Biochemist: A histidine sits among alanines on a helix of our target, a bacterial HMA domain-containing protein. The binder is an antibody Fv, numbered sequentially along each chain.

Target: MGAEDYQILTASAMQNILVFKTNIQSEGDLHIVKQIMCAIGIEDWNVDRKDIDCVLRVVSNEFSETQMIAHVTAAGFVCEELE

Starting VH and VL: VH: QVQLPESGPRLVKPSETLSLTCSVSGESVNNELLVWTWIRQHPGKGLEWIGNIYADGFTYYSPSLKTRLTISIDTSKNQFYLRLNSATAADTAVYYCARQVVGEEGRIYYLTGMSVWGQGTTVTVSS VL: DIVMTQSPLSLPVTPGEPASISCRSSQSLLSGNAYRISDWYLQKPGQSPQLLIYLVSNRASGVPDRFSGSGSGTYFTLKISRVEAEDVGVYYCMQFFELIITFGQGTKVEIK

Structure prediction before any mutation:
């Protein structure tokens, strides 16, 4: 593993990952969330809709947890922060 | 007490830019859990949403106005603004600013309604 | 786009009697465990609008308990259990869906 590969792995390991319990569940819900993420420029996100908590995971160095909560709740979803 | 007075020119000529200011007192616009909103009401008509802005400057606009519309925020002046380009007589209305709150109970967040409104300012677009 | 259609558009009421206003959305506001923003606002004569009900059924701070909201799917209702003279004005339902806020056309409530 070269020095360039080490730097890539190190940078990836220091990503800012935001995690929330939500009520995002249906395909229609995902469509709305996709519109939000696209509008604010976030490409790396997912929702585990098989989980009862419908966990939303967002990778971003540009948005705080509180900012993300504001955008997600403005779309009509409930957002619970995780420890 | 939170107050949201609207201000700006009351008369605007057609084709010019309609510009309004909402001056916020009693709380900071630099709060990530608040959403700042412009609404208008045409003479004898109902309420029409114009757009929202967040503390981070991100905006959502009414599709019918989006091509002419800019909403901006200045956290240092504790104000947010409405600019509507290429005004026409159809833009004559009472303009309101309003505020929504992202409510918090423990670690659970949810959007509440527009709980605080300005008193409104009438803008007339005519030659 | 969501269209919110209110009924009736004019509602003469007798003080002390119940009143009911309905609002129909062109698209369902429910989605799994999600709920959509559906609010009610009152604009009294000569005043700015004021929030009555948010998220279908929650009374805003200071709103009397004679006001209640309910609904699901495409149909939402505001009820006033006992109308008072101070309740006159125009009532608007509101929906926030897919990042767009839409108001109903309003229901004018007046004492007959």
């Amino acid at each position: 593993m070269g020095a360039e590969d080490y730097q890539i792995l190190t940078a990836s390991a220091m990503q800012n990952i935001l995690v929330f319990k939500t009520n995002i569940q249906s395909e229609g819900d995902l469509h709305i969330v996709k519109q939000i993420m696209c509008a604010i420029g976030i490409e790396d996100w997912n929702v585990d809709r098989k989980d009862i908590d419908c966990v939303l995971r967002v990778v971003s160095n540009e948005f705080s947890e509180t900012q993300m909560i504001a955008h997600v709740t403005a779309a009509g979803f409930v957002c619970e922060e995780l420890e | 007490q939170v107050q949201l007075p609207e201000s700006g020119p009351r008369l605007v000529k057609p084709s010019e830019t309609l510009s309004l200011t909402c001056s916020v007192s009693g709380e900071s616009v630099n709060n990530e859990l608040l959403v700042w909103t412009w609404i208008r009401q045409h003479p004898g008509k109902g309420l029409e949403w114009i757009g929202n802005i967040y503390a981070d400057g991100f905006t959502y606009y009414s599709p019918s106005l989006k091509t002419r519309l800019t909403i901006s925020i200045d956290t240092s002046k504790n104000q947010f603004y409405l600019r509507l380009n290429s005004a026409t007589a159809a833009d004559t209305a009472v303009y309101y600013c309003a505020r929504q709150v992202v409510g918090e109970e423990g670690r659970i967040y949810y959007l509440t309604g527009m709980s605080v409104w300005g008193q409104g300012t009438t803008v007339t677009v005519s030659s | 786009d969501i269209v919110m259609t209110q009924s009736p558009l004019s509602l003469p009421v007798t003080p002390g009697e119940p009143a009911s206003i309905s609002c129909r959305s062109s698209q369902s506001l429910l989605s799994g465990n999600a709920y959509r923003i559906s609010d009610w606002y009152l604009q009294k004569p000569g005043q700015s609008p004021q929030l009555l009900i948010y998220l279908v059924s929650n009374r805003a701070s200071g709103v009397p308990d004679r006001f209640s909201g309910s609904g699901s799917g495409t149909y939402f209702t505001l009820k006033i259990s006992r109308v008072e003279a101070e309740d006159v004005g125009v009532y608007y339902c509101m929906q926030f869906f897919e990042l767009i806020i839409t108001f109903g056309q309003g229901t004018k409530v007046e004492i007959k």

Structural biologist: Every structure and binding outcome here is computed, and none is measured. I mark antibody residues VH or VL; the rest are the target's.

Biochemist: What do VH Y to F at position 54 and VL N to V at 33 do to the interaction?

Structural biologist: They tighten it greatly in the prediction, giving a new parent sequence. VH F54 still lies against A70, H71 and A74, a largely nonpolar patch that may suit a ring without a hydroxyl. VL V33 trades contact with N23 for a backbone hydrogen bond to D29. Either change could be responsible.

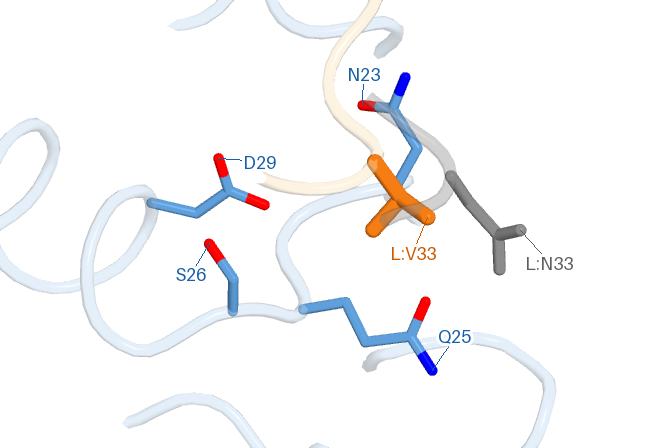
VL N to V at 33 near target N23 and D29, with the old side chain gray, the new orange and the target blue. The close-ups each come from a single predicted structure, whose polar contacts are dashed; only those that persist from model to model count as bonds in the text.

Biochemist: Is affinity gained or lost with VH E to K at 32, F to Y at 54, R to L at 107 and L to W at 111?

Structural biologist: Predicted affinity falls sharply. The changes remove VH R107's salt bridge to E83 and reverse a charge beside S64, but no reliable pose emerges to show the cause.

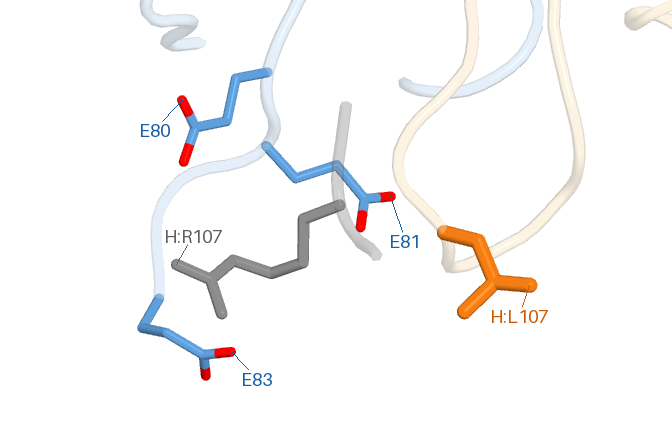
VH R to L at 107, overlaid on the earlier pose near target E80, E81 and E83.

Biochemist: Is VH Y to M at 60, with VL V to I at 33 and F to G at 96, an upgrade?

Structural biologist: No, a large predicted downgrade. Glycine removes the VL ring covering A74 and A75, perhaps leaving a gap, though the pose is too uncertain to tell.

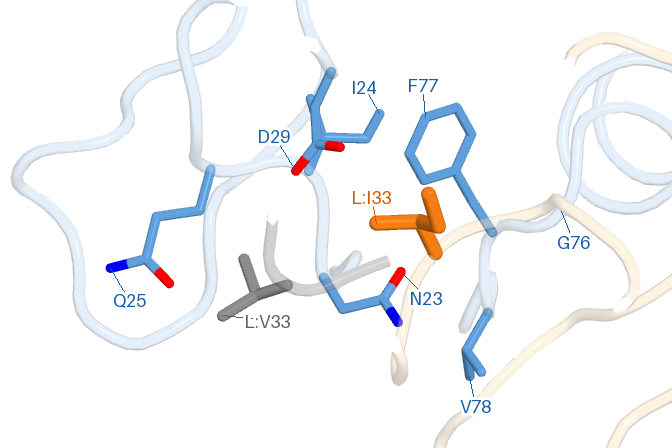
VL V to I at 33, overlaid on the earlier pose near target N23, D29 and F77.

Biochemist: Would skipping VL G to S at 32, F to L at 96 and E to D at 98 mean missing a better binder?

Structural biologist: Yes, modelled binding improves, and this becomes the parent sequence. VL D98 hydrogen-bonds to Q35, which the longer glutamate only grazes, so the shorter acid may fit better. VL L96 keeps A75 but leaves A74, and VL S32 has no stable contact.

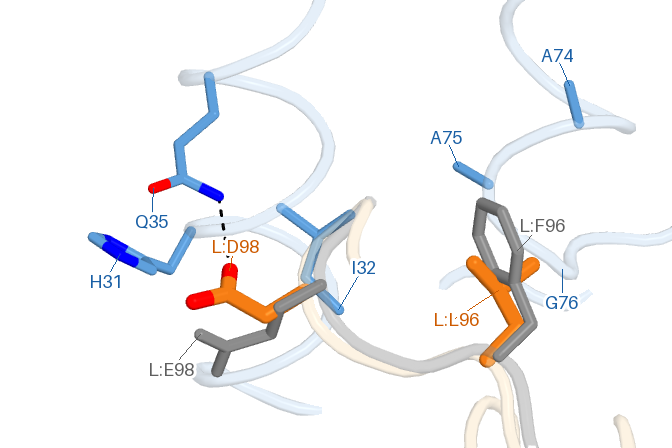
VL F to L at 96 and E to D at 98 near target Q35, A74 and A75.

Biochemist: Is binding worse with VH E to L at 32 and R to G at 107, plus VL I to Y at 37?

Structural biologist: No, it is predicted to be about equivalent, so the parent stays. VH L32 still rests on T66 and Q67, without the S64 hydrogen bond. VH G107 gives up the bonds to E81 and E83, and VL Y37 leaves G76. The contacts don't explain why this costs so little.

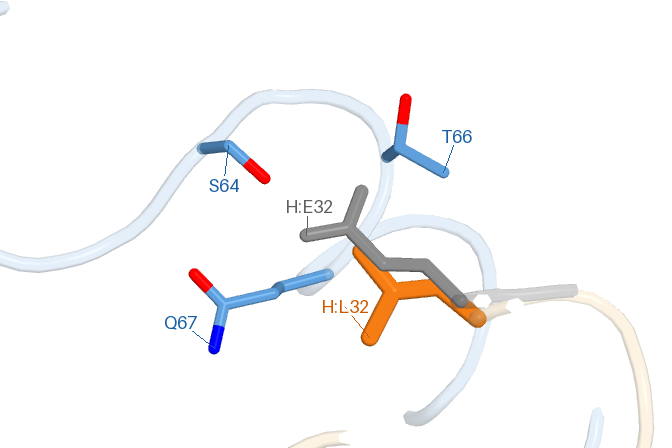
VH E to L at 32 beside target S64, T66 and Q67.

Biochemist: What happens with VH Y to R at 60 and I to A at 108, plus VL V to L at 33 and L to S at 96?

Structural biologist: Computed binding drops steeply, and the antibody sits differently. VH R60 loses the hydrogen bond to H71, VH A108 leaves E80, VL S96 leaves A75, and VL L33 keeps only F77. Shrinking two nonpolar side chains may contribute.

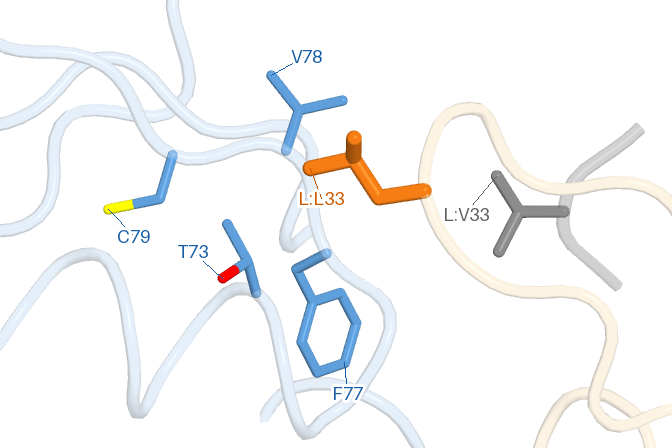
VL V to L at 33 near target F77 and V78, with the old binder overlaid on the new pose.

Biochemist: How does the interaction respond to VH D to P at 56, F to Y at 58 and Y to W at 60, with VL S to L at 31?

Structural biologist: It loosens greatly in the model. Hydrogen bonds vanish from VH D56 to Q67 and H71, from VH Y60 to H71, and from VL S31 to D29. VH Y58 keeps H71 but leaves A39, I40 and F63. Proline and larger rings may fit poorly around the histidine.

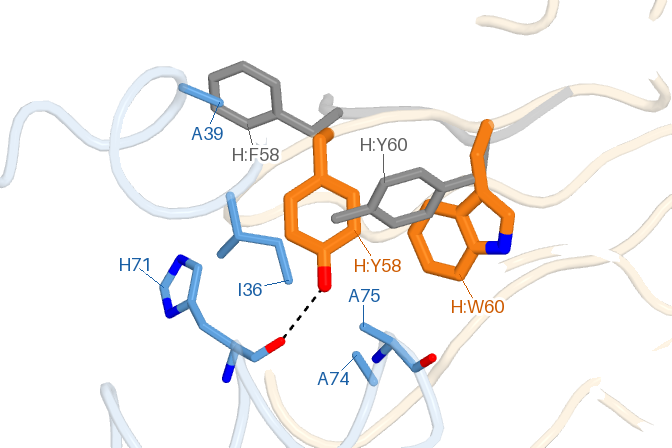
VH F to Y at 58 and Y to W at 60 near target H71 and A74, with the old binder overlaid on the new pose.

Biochemist: Do VH F to L at 58 and Y to D at 60 gain or lose affinity?

Structural biologist: Neither, by prediction, and the parent stands. VH L58 still covers I40, F63 and H71, while VH D60 has no lasting contact. The tyrosine's hydrogen bond seems dispensable here, although a new one from VL S32 to D29 may compensate.

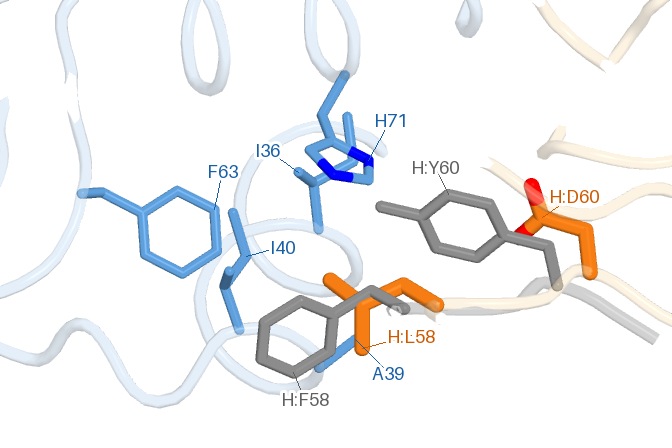
VH F to L at 58 and Y to D at 60 near target I40, F63 and H71.

Biochemist: Are VH D to R at 56 and L to A at 111, with VL L to R at 30 and D to N at 98, an upgrade?

Structural biologist: No, a predicted downgrade. VH R56 reaches the E62 backbone but forfeits the hydrogen bonds to Q67 and H71. VL N98 touches I32 instead of bonding to Q35, and VH A111 leaves A74. The aspartates may be better hydrogen-bond partners, though this step isolates neither.

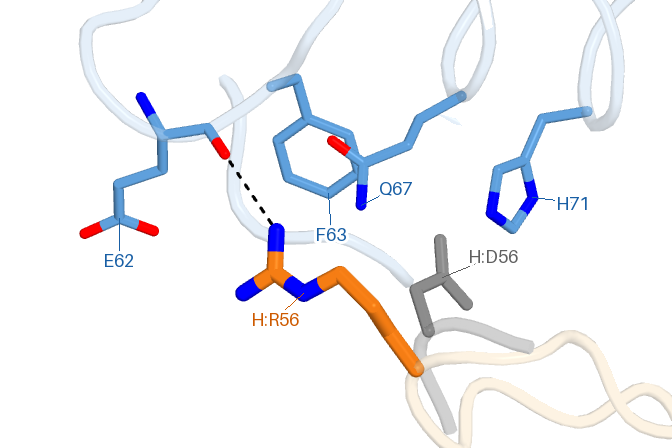
VH D to R at 56 near target E62, Q67 and H71.

Biochemist: Would we miss a better binder by omitting VH E to V at 32 with VL L to P at 30?

Structural biologist: No, expected binding declines sharply. VH V32 leaves S64, T66 and Q67 and merely brushes Q35, C38 and A39 on the other helix, suggesting a displaced antibody. VL position 30 has little contact either way, though proline could distort its loop.

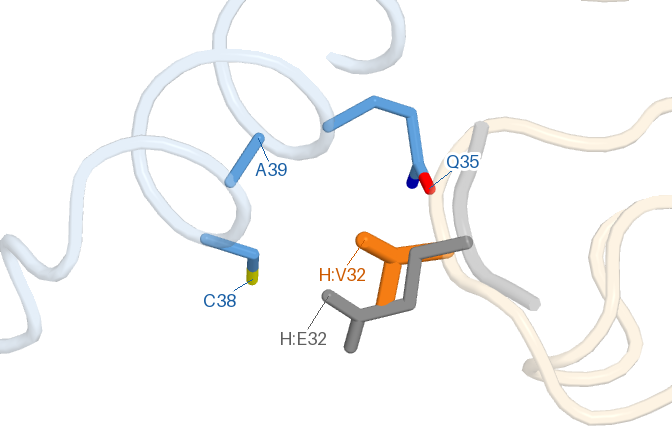
VH E to V at 32 near target Q35, C38 and A39, with the old binder overlaid on the new pose.

Biochemist: Is VH E to V at 32 with F to Q at 58 worse than the parent sequence?

Structural biologist: Yes, far worse in the prediction. VH V32 moves as before, and polar VH Q58 abandons the hydrophobic patch for H31. Leucine at VH 32 is tolerated, so valine's branching near the backbone may matter more than the lost charge, but valine never appears alone.

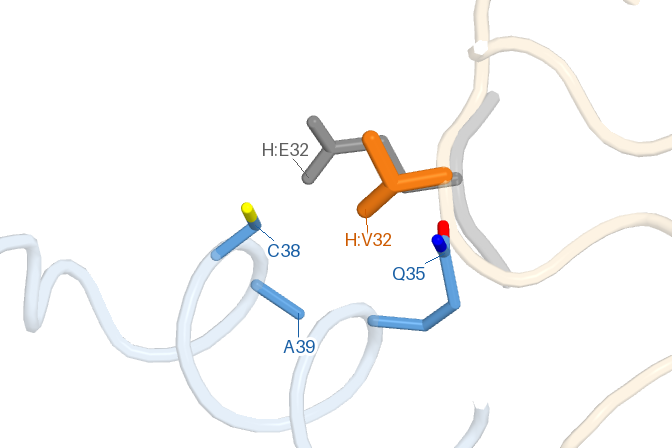
VH E to V at 32 beside target Q35, C38 and A39, with the old binder superposed on the new pose.

Biochemist: What happens to binding with VH Y to Q at 60 and VL D to R at 98?

Structural biologist: It decreases greatly in the model. VL R98 leaves Q35 for N23, F77 and a salt bridge with D29. The pose shifts, VH Q60 loses H71, and other VH contacts with F63, T73 and A74 go. The new salt bridge apparently cannot repay those losses.

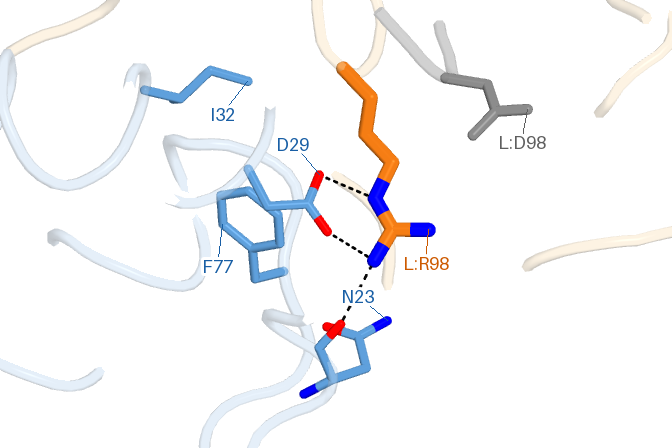
VL D to R at 98 near target N23, D29 and F77, with the old binder overlaid on the new pose.

Biochemist: What do VH E to K at 104 and I to V at 108, with VL L to D at 29 and A to T at 34, do?

Structural biologist: They tighten the predicted interaction, and all enter the parent sequence. VL T34 gains contact with G76 and F77, while VH V108 keeps E80. VH K104 only grazes E81, but its positive charge may suit that acidic stretch. VL D29 skims S26 and G28. No single change can take the credit.

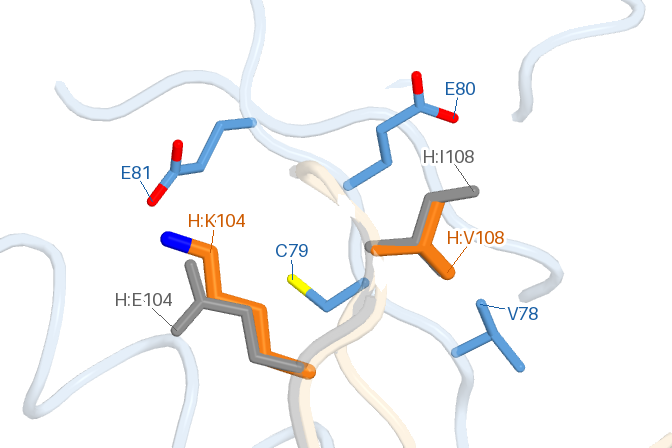
VH I to V at 108 and E to K at 104 near target E80 and E81.

Biochemist: Does affinity rise or fall with VH F to I at 58 and R to G at 107, plus VL S to D at 31?

Structural biologist: Predicted affinity is about level, so the parent remains. VH I58 keeps only H71, VH G107 loses the E81 and E83 bonds, and VL D31 stays peripheral. Added packing by VH Y60 and VH Y109 may offset the losses.

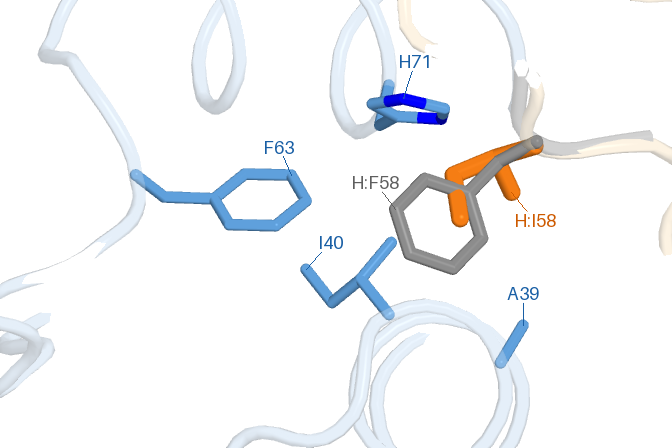
VH F to I at 58 near target A39, I40, F63 and H71.

Biochemist: Is VH R to L at 107 with VL S to P at 32 an upgrade?

Structural biologist: No, a computed downgrade. VH L107 keeps the backbone bond to E81 but loses the E83 salt bridge. VL P32 loses the D29 hydrogen bond, and VL V33 slips off N23. Since glycine at VH 107 is tolerated, proline is the likelier cause.

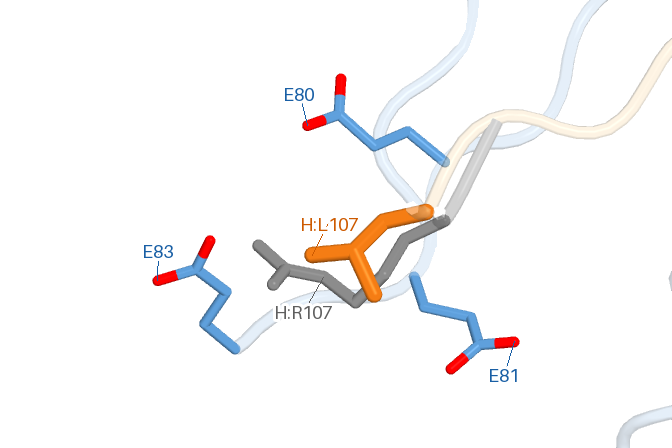
VH R to L at 107 beside target E80, E81 and E83.

Biochemist: Which design comes out best, and what does this target want?

Structural biologist: The one carrying the first, fourth and thirteenth steps, predicted to bind far better than the start, with a confidently modelled interface: VH: QVQLPESGPRLVKPSETLSLTCSVSGESVNNELLVWTWIRQHPGKGLEWIGNIFADGFTYYSPSLKTRLTISIDTSKNQFYLRLNSATAADTAVYYCARQVVGKEGRVYYLTGMSVWGQGTTVTVSS VL: DIVMTQSPLSLPVTPGEPASISCRSSQSDLSSVTYRISDWYLQKPGQSPQLLIYLVSNRASGVPDRFSGSGSGTYFTLKISRVEAEDVGVYYCMQLFDLIITFGQGTKVEIK

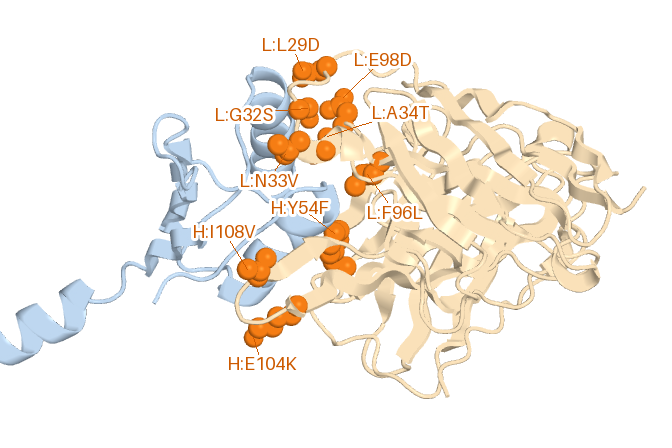
The final complex, with the target pale blue, the binder pale orange and changed side chains as orange spheres.

Structural biologist: The predictions favor surrounding H71 with VH F54, a hydrogen-bonding VH D56 and a hydrophobic side chain at VH 58, with glutamate or leucine at VH 32 against T66 and Q67. In CDR-H3, VH R107 and VH Y109 pair with the backbone of E81 and C79, while VH L111 covers T73 and A74. In VL, they favor S32, V33 and T34 facing the target's D29, N23 and F77, leucines at 96 and 99 against A75, and a short acid at 98 for Q35.

They tolerate losing VH R107's salt bridge or VH Y60's hydrogen bond in some combinations. They disfavor variants with valine at VH 32, glutamine at VH 58, proline in CDR-L1, or replacements for VH D56 or VL D98, though all these lessons come from changes made together.